Q: The target is an anti-sigma factor antagonist from Spongiactinospora.

Target: MDDDTLTIATATRHGVLVVRPAGRLVWNTAGIWHSWLETLPQDRLDGPVLIDLAELAFLDATGVSCLINAHRHLRRPGAAVAFARPGARVTRWLQVTGLLALLPVFDTTEAALRSLLRPMVTP

Starting minibinder: MKKKLKEIIKAIKEFIEEIKNGDKYFFSPDVLRFLNELFEDFDDYSEEEKELIKEAFKEGLKENLKKLN

This is the structural model for those sequences.
């Protein structure tokens, strides 16, 4: 048992903002997530976003709501949001809530990036 | 339906309603307790009970995810 912590790393890959939460996304770290989301500069939101869940060790019901909020907040016309690499506990929450059918979740960052970078062809 | 399942379904509905109301959410201790217990115990529920749980989430979450800008 540890004190609840959450850190959020970002990087840019091929024009995609990659967001990687690490640690525990729970009732008492959700404020860190919300503050980060609200302070994200607009010029980093002009393209697609990948939320890489590989280092998210744990979440609770509040954490599930944080992922939903991120999808709603970050998605823009022409710029999708995807999730990648959920561990076993995260996957279980997504299965129980039915979010696997509702959110674009991928097993690898490569698959998620491929989906986010698909050309939006004209008609 | 188990008495505990009825409390869990109620907690799911309160979770969904709170998510509908804004961008930042405050969940009561009861909502958090019941939902966290649900996730720990999910495999212990019957298929009928699992379907009730998933249906309780499905409509509210689907609606929340359709909202764009």
């Amino acid at each position: 048992m540890d004190d609840d912590t959450l850190t959020i790393a970002t990087a840019t890959r091929h024009g995609v903002l990659v967001v990687r939460p690490a640690g525990r996304l729970v009732w008492n770290t959700a404020g860190i997530w919300h503050s980060w989301l609200e302070t994200l500069p607009q010029d980093r939101l002009d393209g697609p976003v990948l939320i890489d869940l590989a280092e998210l060790a744990f979440l609770d019901a509040t954490g599930v709501s944080c992922l939903i909020n991120a999808h709603r907040h970050l998605r823009r016309p022409g710029a999708a949001v995807a999730f990648a690499r959920p561990g076993a506990r995260v996957t279980r929450w997504l299965q129980v809530t039915g979010l696997l059918a509702l959110l674009p979740v991928f097993d690898t960052t490569e698959a998620a990036l491929r989906s986010l970078l698909r050309p939006m062809v004209t008609p | 339906m188990k008495k505990k399942l009825k409390e869990i379904i109620k907690a799911i509905k309160e979770f969904i309603e709170e998510i509908k109301n804004g961008d930042k959410y405050f969940f009561s201790p009861d909502v958090l307790r019941f939902l966290n217990e649900l996730f720990e115990d999910f495999d212990d529920y019957s298929e009928e009970e699992k379907e009730l749980i998933k249906e309780a989430f499905k409509e509210g979450l689907k609606e929340n995810l359709k909202k764009l800008n």

How does the design sit?

A: All structures and outcomes here are computed, not measured. The binder's first helix lays Phe15 and Ile19 around target Ser65. Its second sets Phe39 against target Trp93, while Glu40 and Asp43 form salt bridges with target Arg89 and Arg92. Its third runs along target Thr97, Leu99 and Leu102.

Q: How do the first trial's mutations, I9L and I19T, affect the bound state?

A: They are predicted to stabilise it, making this the parent, the design carried forward. Thr19 keeps isoleucine's packing against target Ser65 and Ile68, adding a hydrogen bond to Ser65 and a backbone one with target Arg72. Its hydroxyl probably suits this partly polar spot. Binder position 9 makes no lasting contact either way, but neither mutation is tested alone.

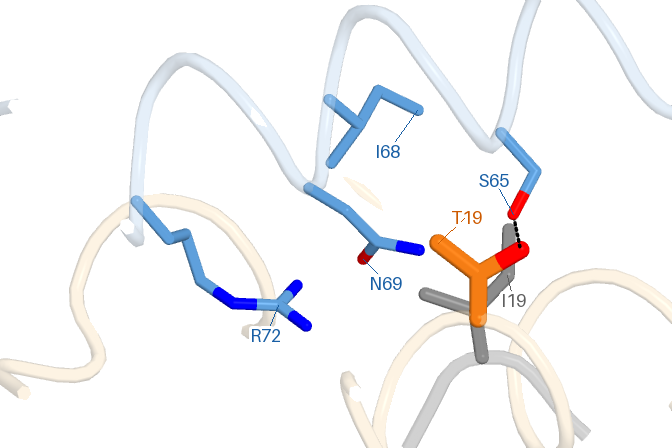
I19T, with the old side chain gray, the new one orange, and target Ser65, Ile68, Asn69 and Arg72 blue. The close-ups each come from a single predicted structure, whose polar contacts are dashed; the text follows the consensus of the predictions, so the two can differ.

Q: With T19P, K54R and N69S, would binding remain the same?

A: No, predicted binding decreases, so the parent stays. Pro19 loses all of threonine's contacts and may distort the helix. Arg54 remains peripheral, and Ser69 gives up asparagine's packing against target Arg72.

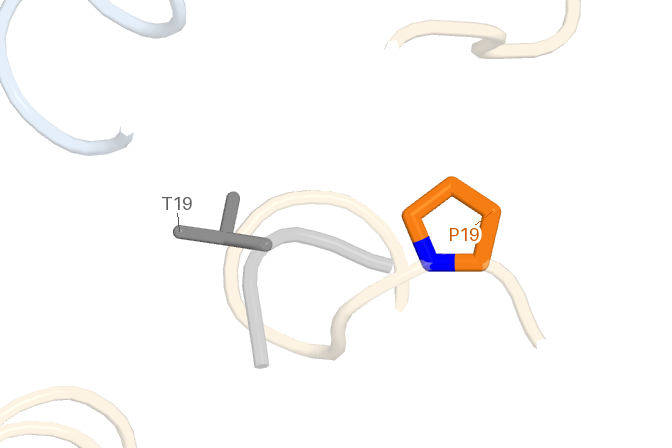
T19P, with the old binder laid onto the new pose.

Q: Do K24P, K54Q and N64V tighten or loosen the complex?

A: They tighten the modelled complex, and all are kept. Where lysine and asparagine only grazed the target, Gln54 hydrogen-bonds to the backbone of target Gln95, and Val64 rests against target Arg72 with a backbone hydrogen bond. Valine plausibly suits arginine's nonpolar stem. Binder position 24 has no stable contact before or after.

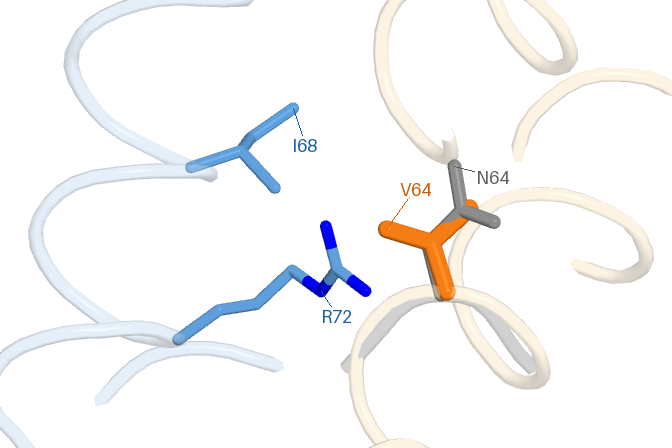
N64V beside target Ile68 and Arg72.

Q: Should L35F and F57V go into affinity maturation?

A: No, they severely undermine predicted binding. Phe35 adds target Trp93 to its Ala61 contact, and Val57 adds target Leu99 to Thr97, but binder Phe15 and Asn36 lose their hold on Ala61. The new ring may crowd that patch, or removing Phe57 may weaken the binder's core.

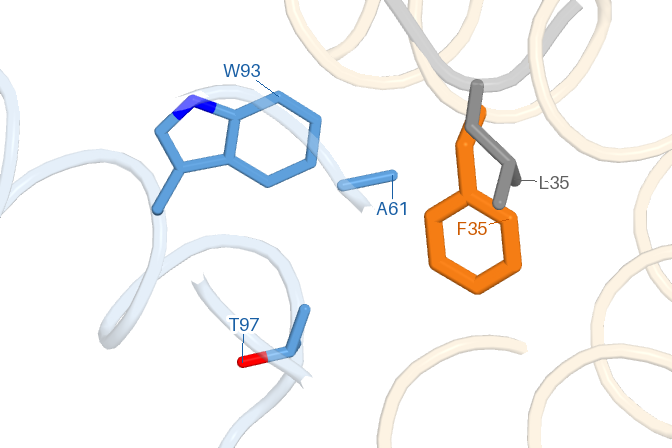
L35F beside target Ala61, Trp93 and Thr97.

Q: Which direction does binding move with F39H and L61F?

A: It stays about flat in the prediction, and the parent stands. His39 preserves phenylalanine's contacts and adds a hydrogen bond to target Trp93. Phe61 keeps target Ile68 and Leu99 and reaches Thr97. Both rings seem tolerated, although the extra contacts bring no net gain.

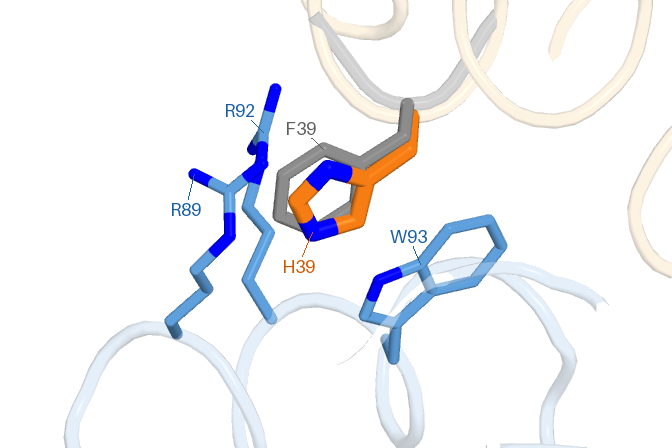
F39H beside target Arg89, Arg92 and Trp93.

Q: What do F26M, F42D and L65M do to the bound state?

A: They greatly destabilise it in the model. Met26 gains target Trp27 and Thr62, and Met65 retains target Leu102 and Leu103, but Asp42 loses phenylalanine's packing against target Val96. Putting a charge in a hydrophobic position is a likely cost, though the trial doesn't isolate it.

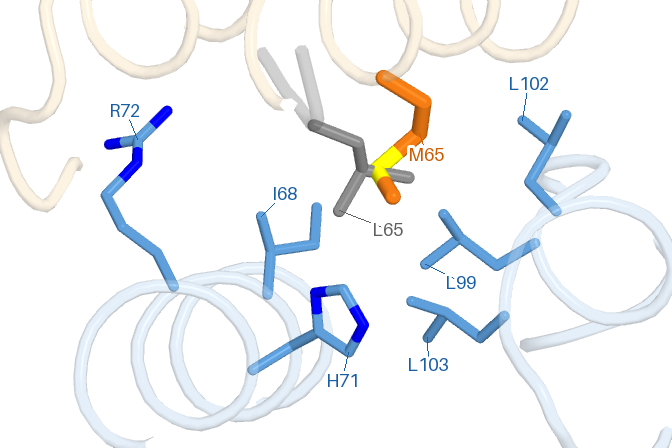
L65M among target Ile68, His71, Arg72, Leu99, Leu102 and Leu103.

Q: If F39M and F57T were the only differences from the parent, would binding change?

A: Yes, it is predicted to fall sharply. Met39 keeps target Trp93 but stops packing against Arg89 and Arg92. Thr57 still meets target Thr97. Both trials that shrink binder Phe57 fare very badly, suggesting that its bulk matters beyond that contact.

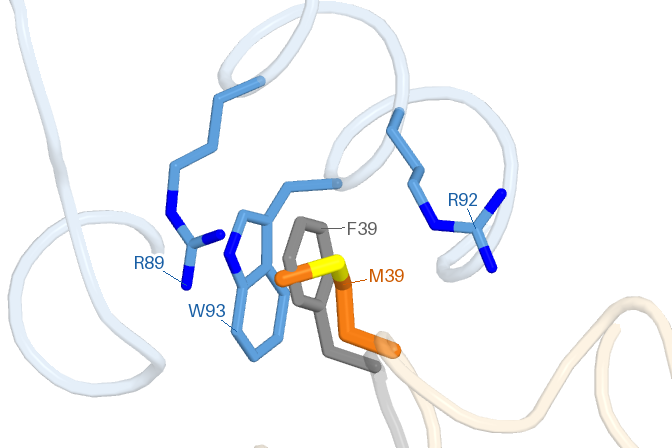
F39M beside target Arg89, Arg92 and Trp93.

Q: Does F26W tighten or loosen the complex?

A: Neither; the modelled complex is about as tight, so Phe26 stays. Neither ring engages the target consistently from this binder loop, which probably explains the indifference.

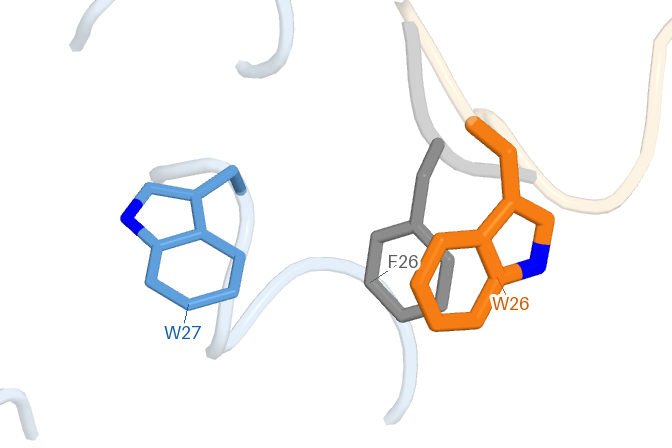
F26W with target Trp27.

Q: Should K58Y be taken forward?

A: Yes, it boosts predicted binding and joins the parent. Lysine only brushed target Thr97, whereas Tyr58 lies against target Gly98 and Leu102. A flat ring likely fits the space over glycine while covering the leucine. Here the gain belongs to a single mutation.

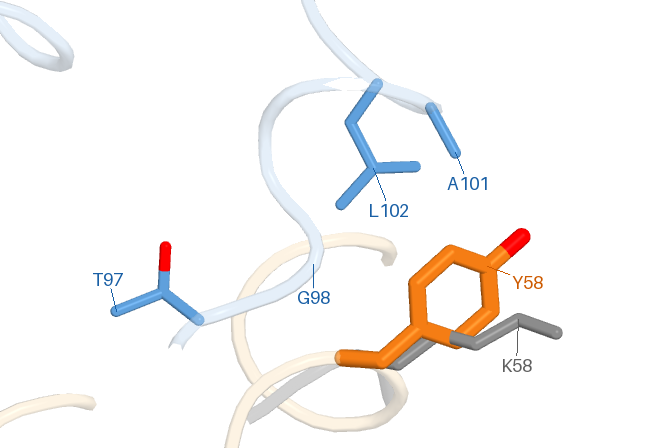
K58Y beside target Thr97, Gly98, Ala101 and Leu102.

Q: Where does binding go with F39V, K62Y and L65E?

A: Downward, the model predicts. Glu65 gains a salt bridge to target Arg75 and a hydrogen bond to His71, but sheds leucine's packing against target Ile68, Arg72 and Leu102. Polar bonds may not repay that lost burial. Val39 trades target Arg89 for Val96, while Tyr62, like lysine, meets Leu102.

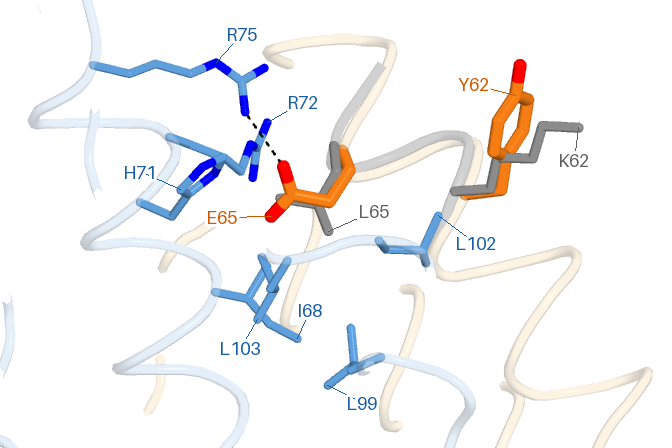
L65E and K62Y among target Ile68, His71, Arg72, Arg75, Leu102 and Leu103.

Q: How would you characterise the impact of P24L, V64W and L65F?

A: The computed bound state is destabilised. Leu24 settles against target His34 and Cys66, which proline only skimmed, and Trp64 adds target Ile68. Phe65 exchanges target Ile68 and Arg72 for His71. Elsewhere, binder Thr19 and Lys20 lose backbone bonds with Arg72, and Glu40 loses its salt bridge, so the added bulk may disturb the fit.

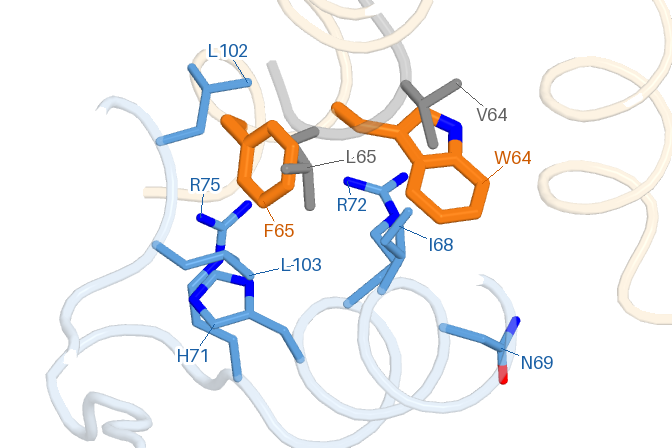
L65F and V64W among target Ile68, His71, Arg72, Arg75, Leu102 and Leu103.

Q: Would binding stay the same with F15L, F39Y and Y58R?

A: No, it is expected to decrease. Leu15 scarcely reaches the patch of target Ala61, Val64 and Ser65 that phenylalanine covered, and Arg58 loses tyrosine's contacts. Tyr39 preserves the old packing, so the two lost rings are the likelier causes.

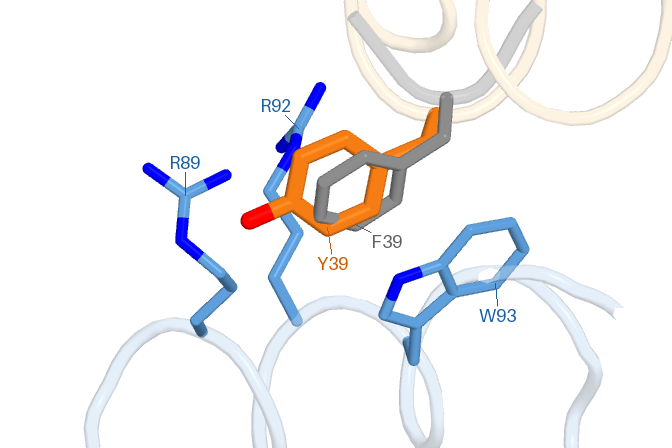
F39Y beside target Arg89, Arg92 and Trp93.

Q: Is the complex tighter or looser with K20E and N69Q?

A: Tighter in the model, and both enter the parent. The binder's terminal asparagine had no steady partner, whereas Gln69 hydrogen-bonds to target Arg72 and lies against it and His73, perhaps through its longer reach. Glu20 keeps lysine's backbone bond with Arg72, and its negative charge may suit this basic patch.

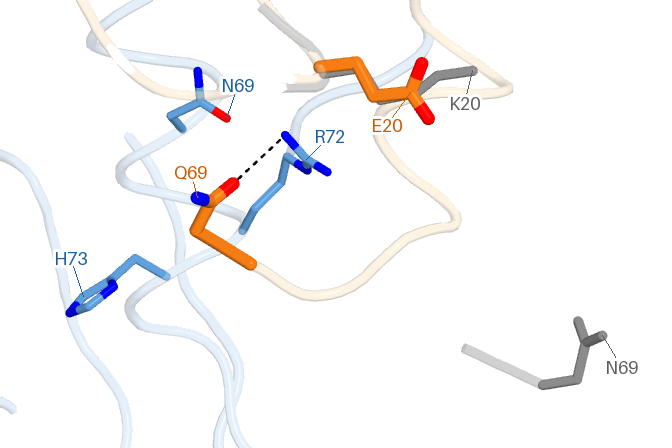
N69Q and K20E near target Asn69, Arg72 and His73, with the old binder laid onto the new pose.

Q: Do Y25L and L68V belong in affinity maturation?

A: They are optional; predicted binding seems unaffected, and the parent is retained. The smaller side chains only graze target Gly31 and Arg75, respectively, where the originals packed, so those loop contacts probably contribute little.

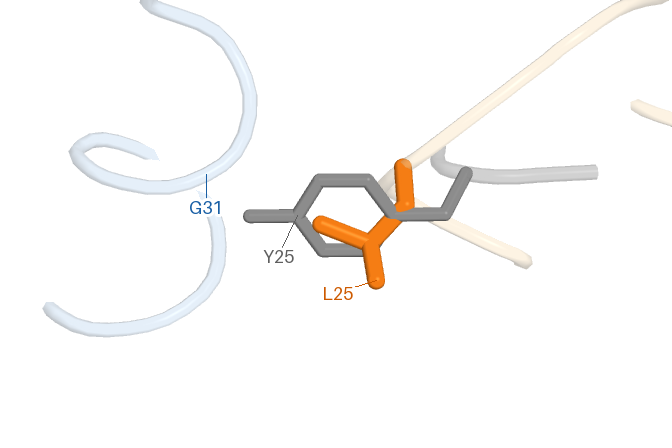
Y25L with target Gly31.

Q: Which way does binding move with F15N and L61H?

A: Steeply downward in the prediction, and the binder shifts position. Asn15 loses all of phenylalanine's contacts. His61 keeps target Ile68 and hydrogen-bonds to Ser65 but leaves Leu99, while binder Thr19 lets go of Ser65 and Ile68. Polar replacements seem poorly suited to this largely nonpolar centre.

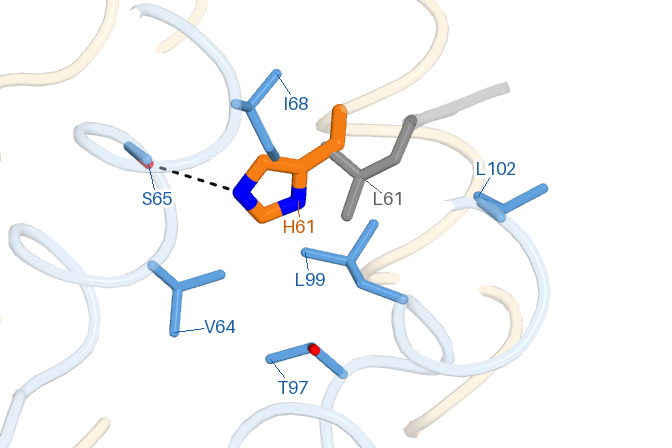
L61H among target Val64, Ser65, Ile68, Thr97, Leu99 and Leu102.

Q: How does the bound state respond to E20P and E40K?

A: It is predicted to be destabilised. Lys40 forfeits the salt bridge to target Arg89 and may repel it. Pro20 retains the backbone bond with target Arg72, but removes a negative charge and could strain the helix.

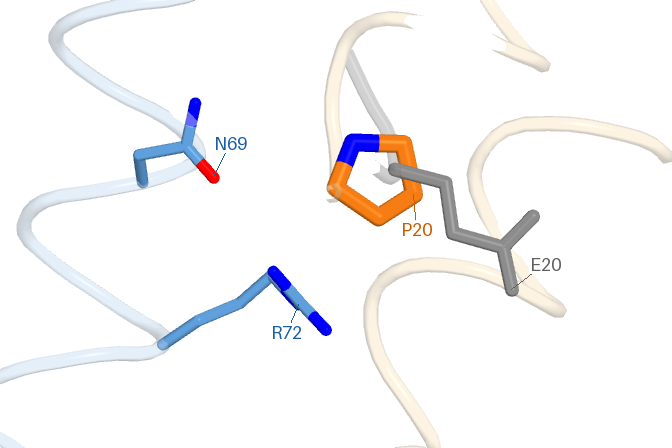
E20P near target Asn69 and Arg72.

Q: Which design comes out best overall?

A: The one carrying I9L, I19T, K20E, K24P, K54Q, K58Y, N64V and N69Q. It is predicted to bind far better than the start, with a confidently modelled interface.

Final design: MKKKLKEILKAIKEFIEETENGDPYFFSPDVLRFLNELFEDFDDYSEEEKELIQEAFYEGLKEVLKKLQ

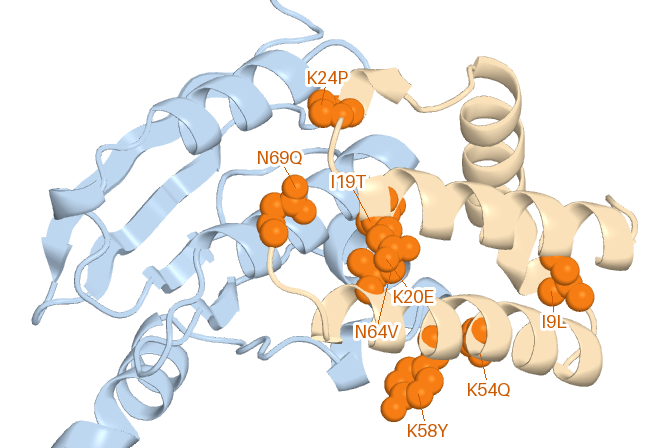
The whole final complex, with the target pale blue, the binder pale orange and side chains changed from the start as orange spheres.

Q: What does this target want from a binder?

A: The predictions favor a hydrophobic centre. Binder Phe15 covers target Ala61 and Val64, a ring at binder position 39 meets target Trp93, and Phe42 and Phe57 cover target Val96 and Thr97. Binder Leu61 and Leu65 share target Ile68. Tyr58, over target Gly98 and Leu102, is the only gain shown in isolation.

Around that centre, they favor matched polar groups: Thr19 for target Ser65, Gln54 for the backbone of target Gln95, and acids at binder positions 40 and 43 for target Arg89 and Arg92. Binder Glu20, Val64 and Gln69 gather around target Arg72.

They argue against shrinking binder Phe15 or Phe57, putting charges at its positions 42, 58 or 65, enlarging 64 and 65 together, reversing the charge at 40, or placing proline at 19 or 20. Each warning is an inference from mutations made in combination.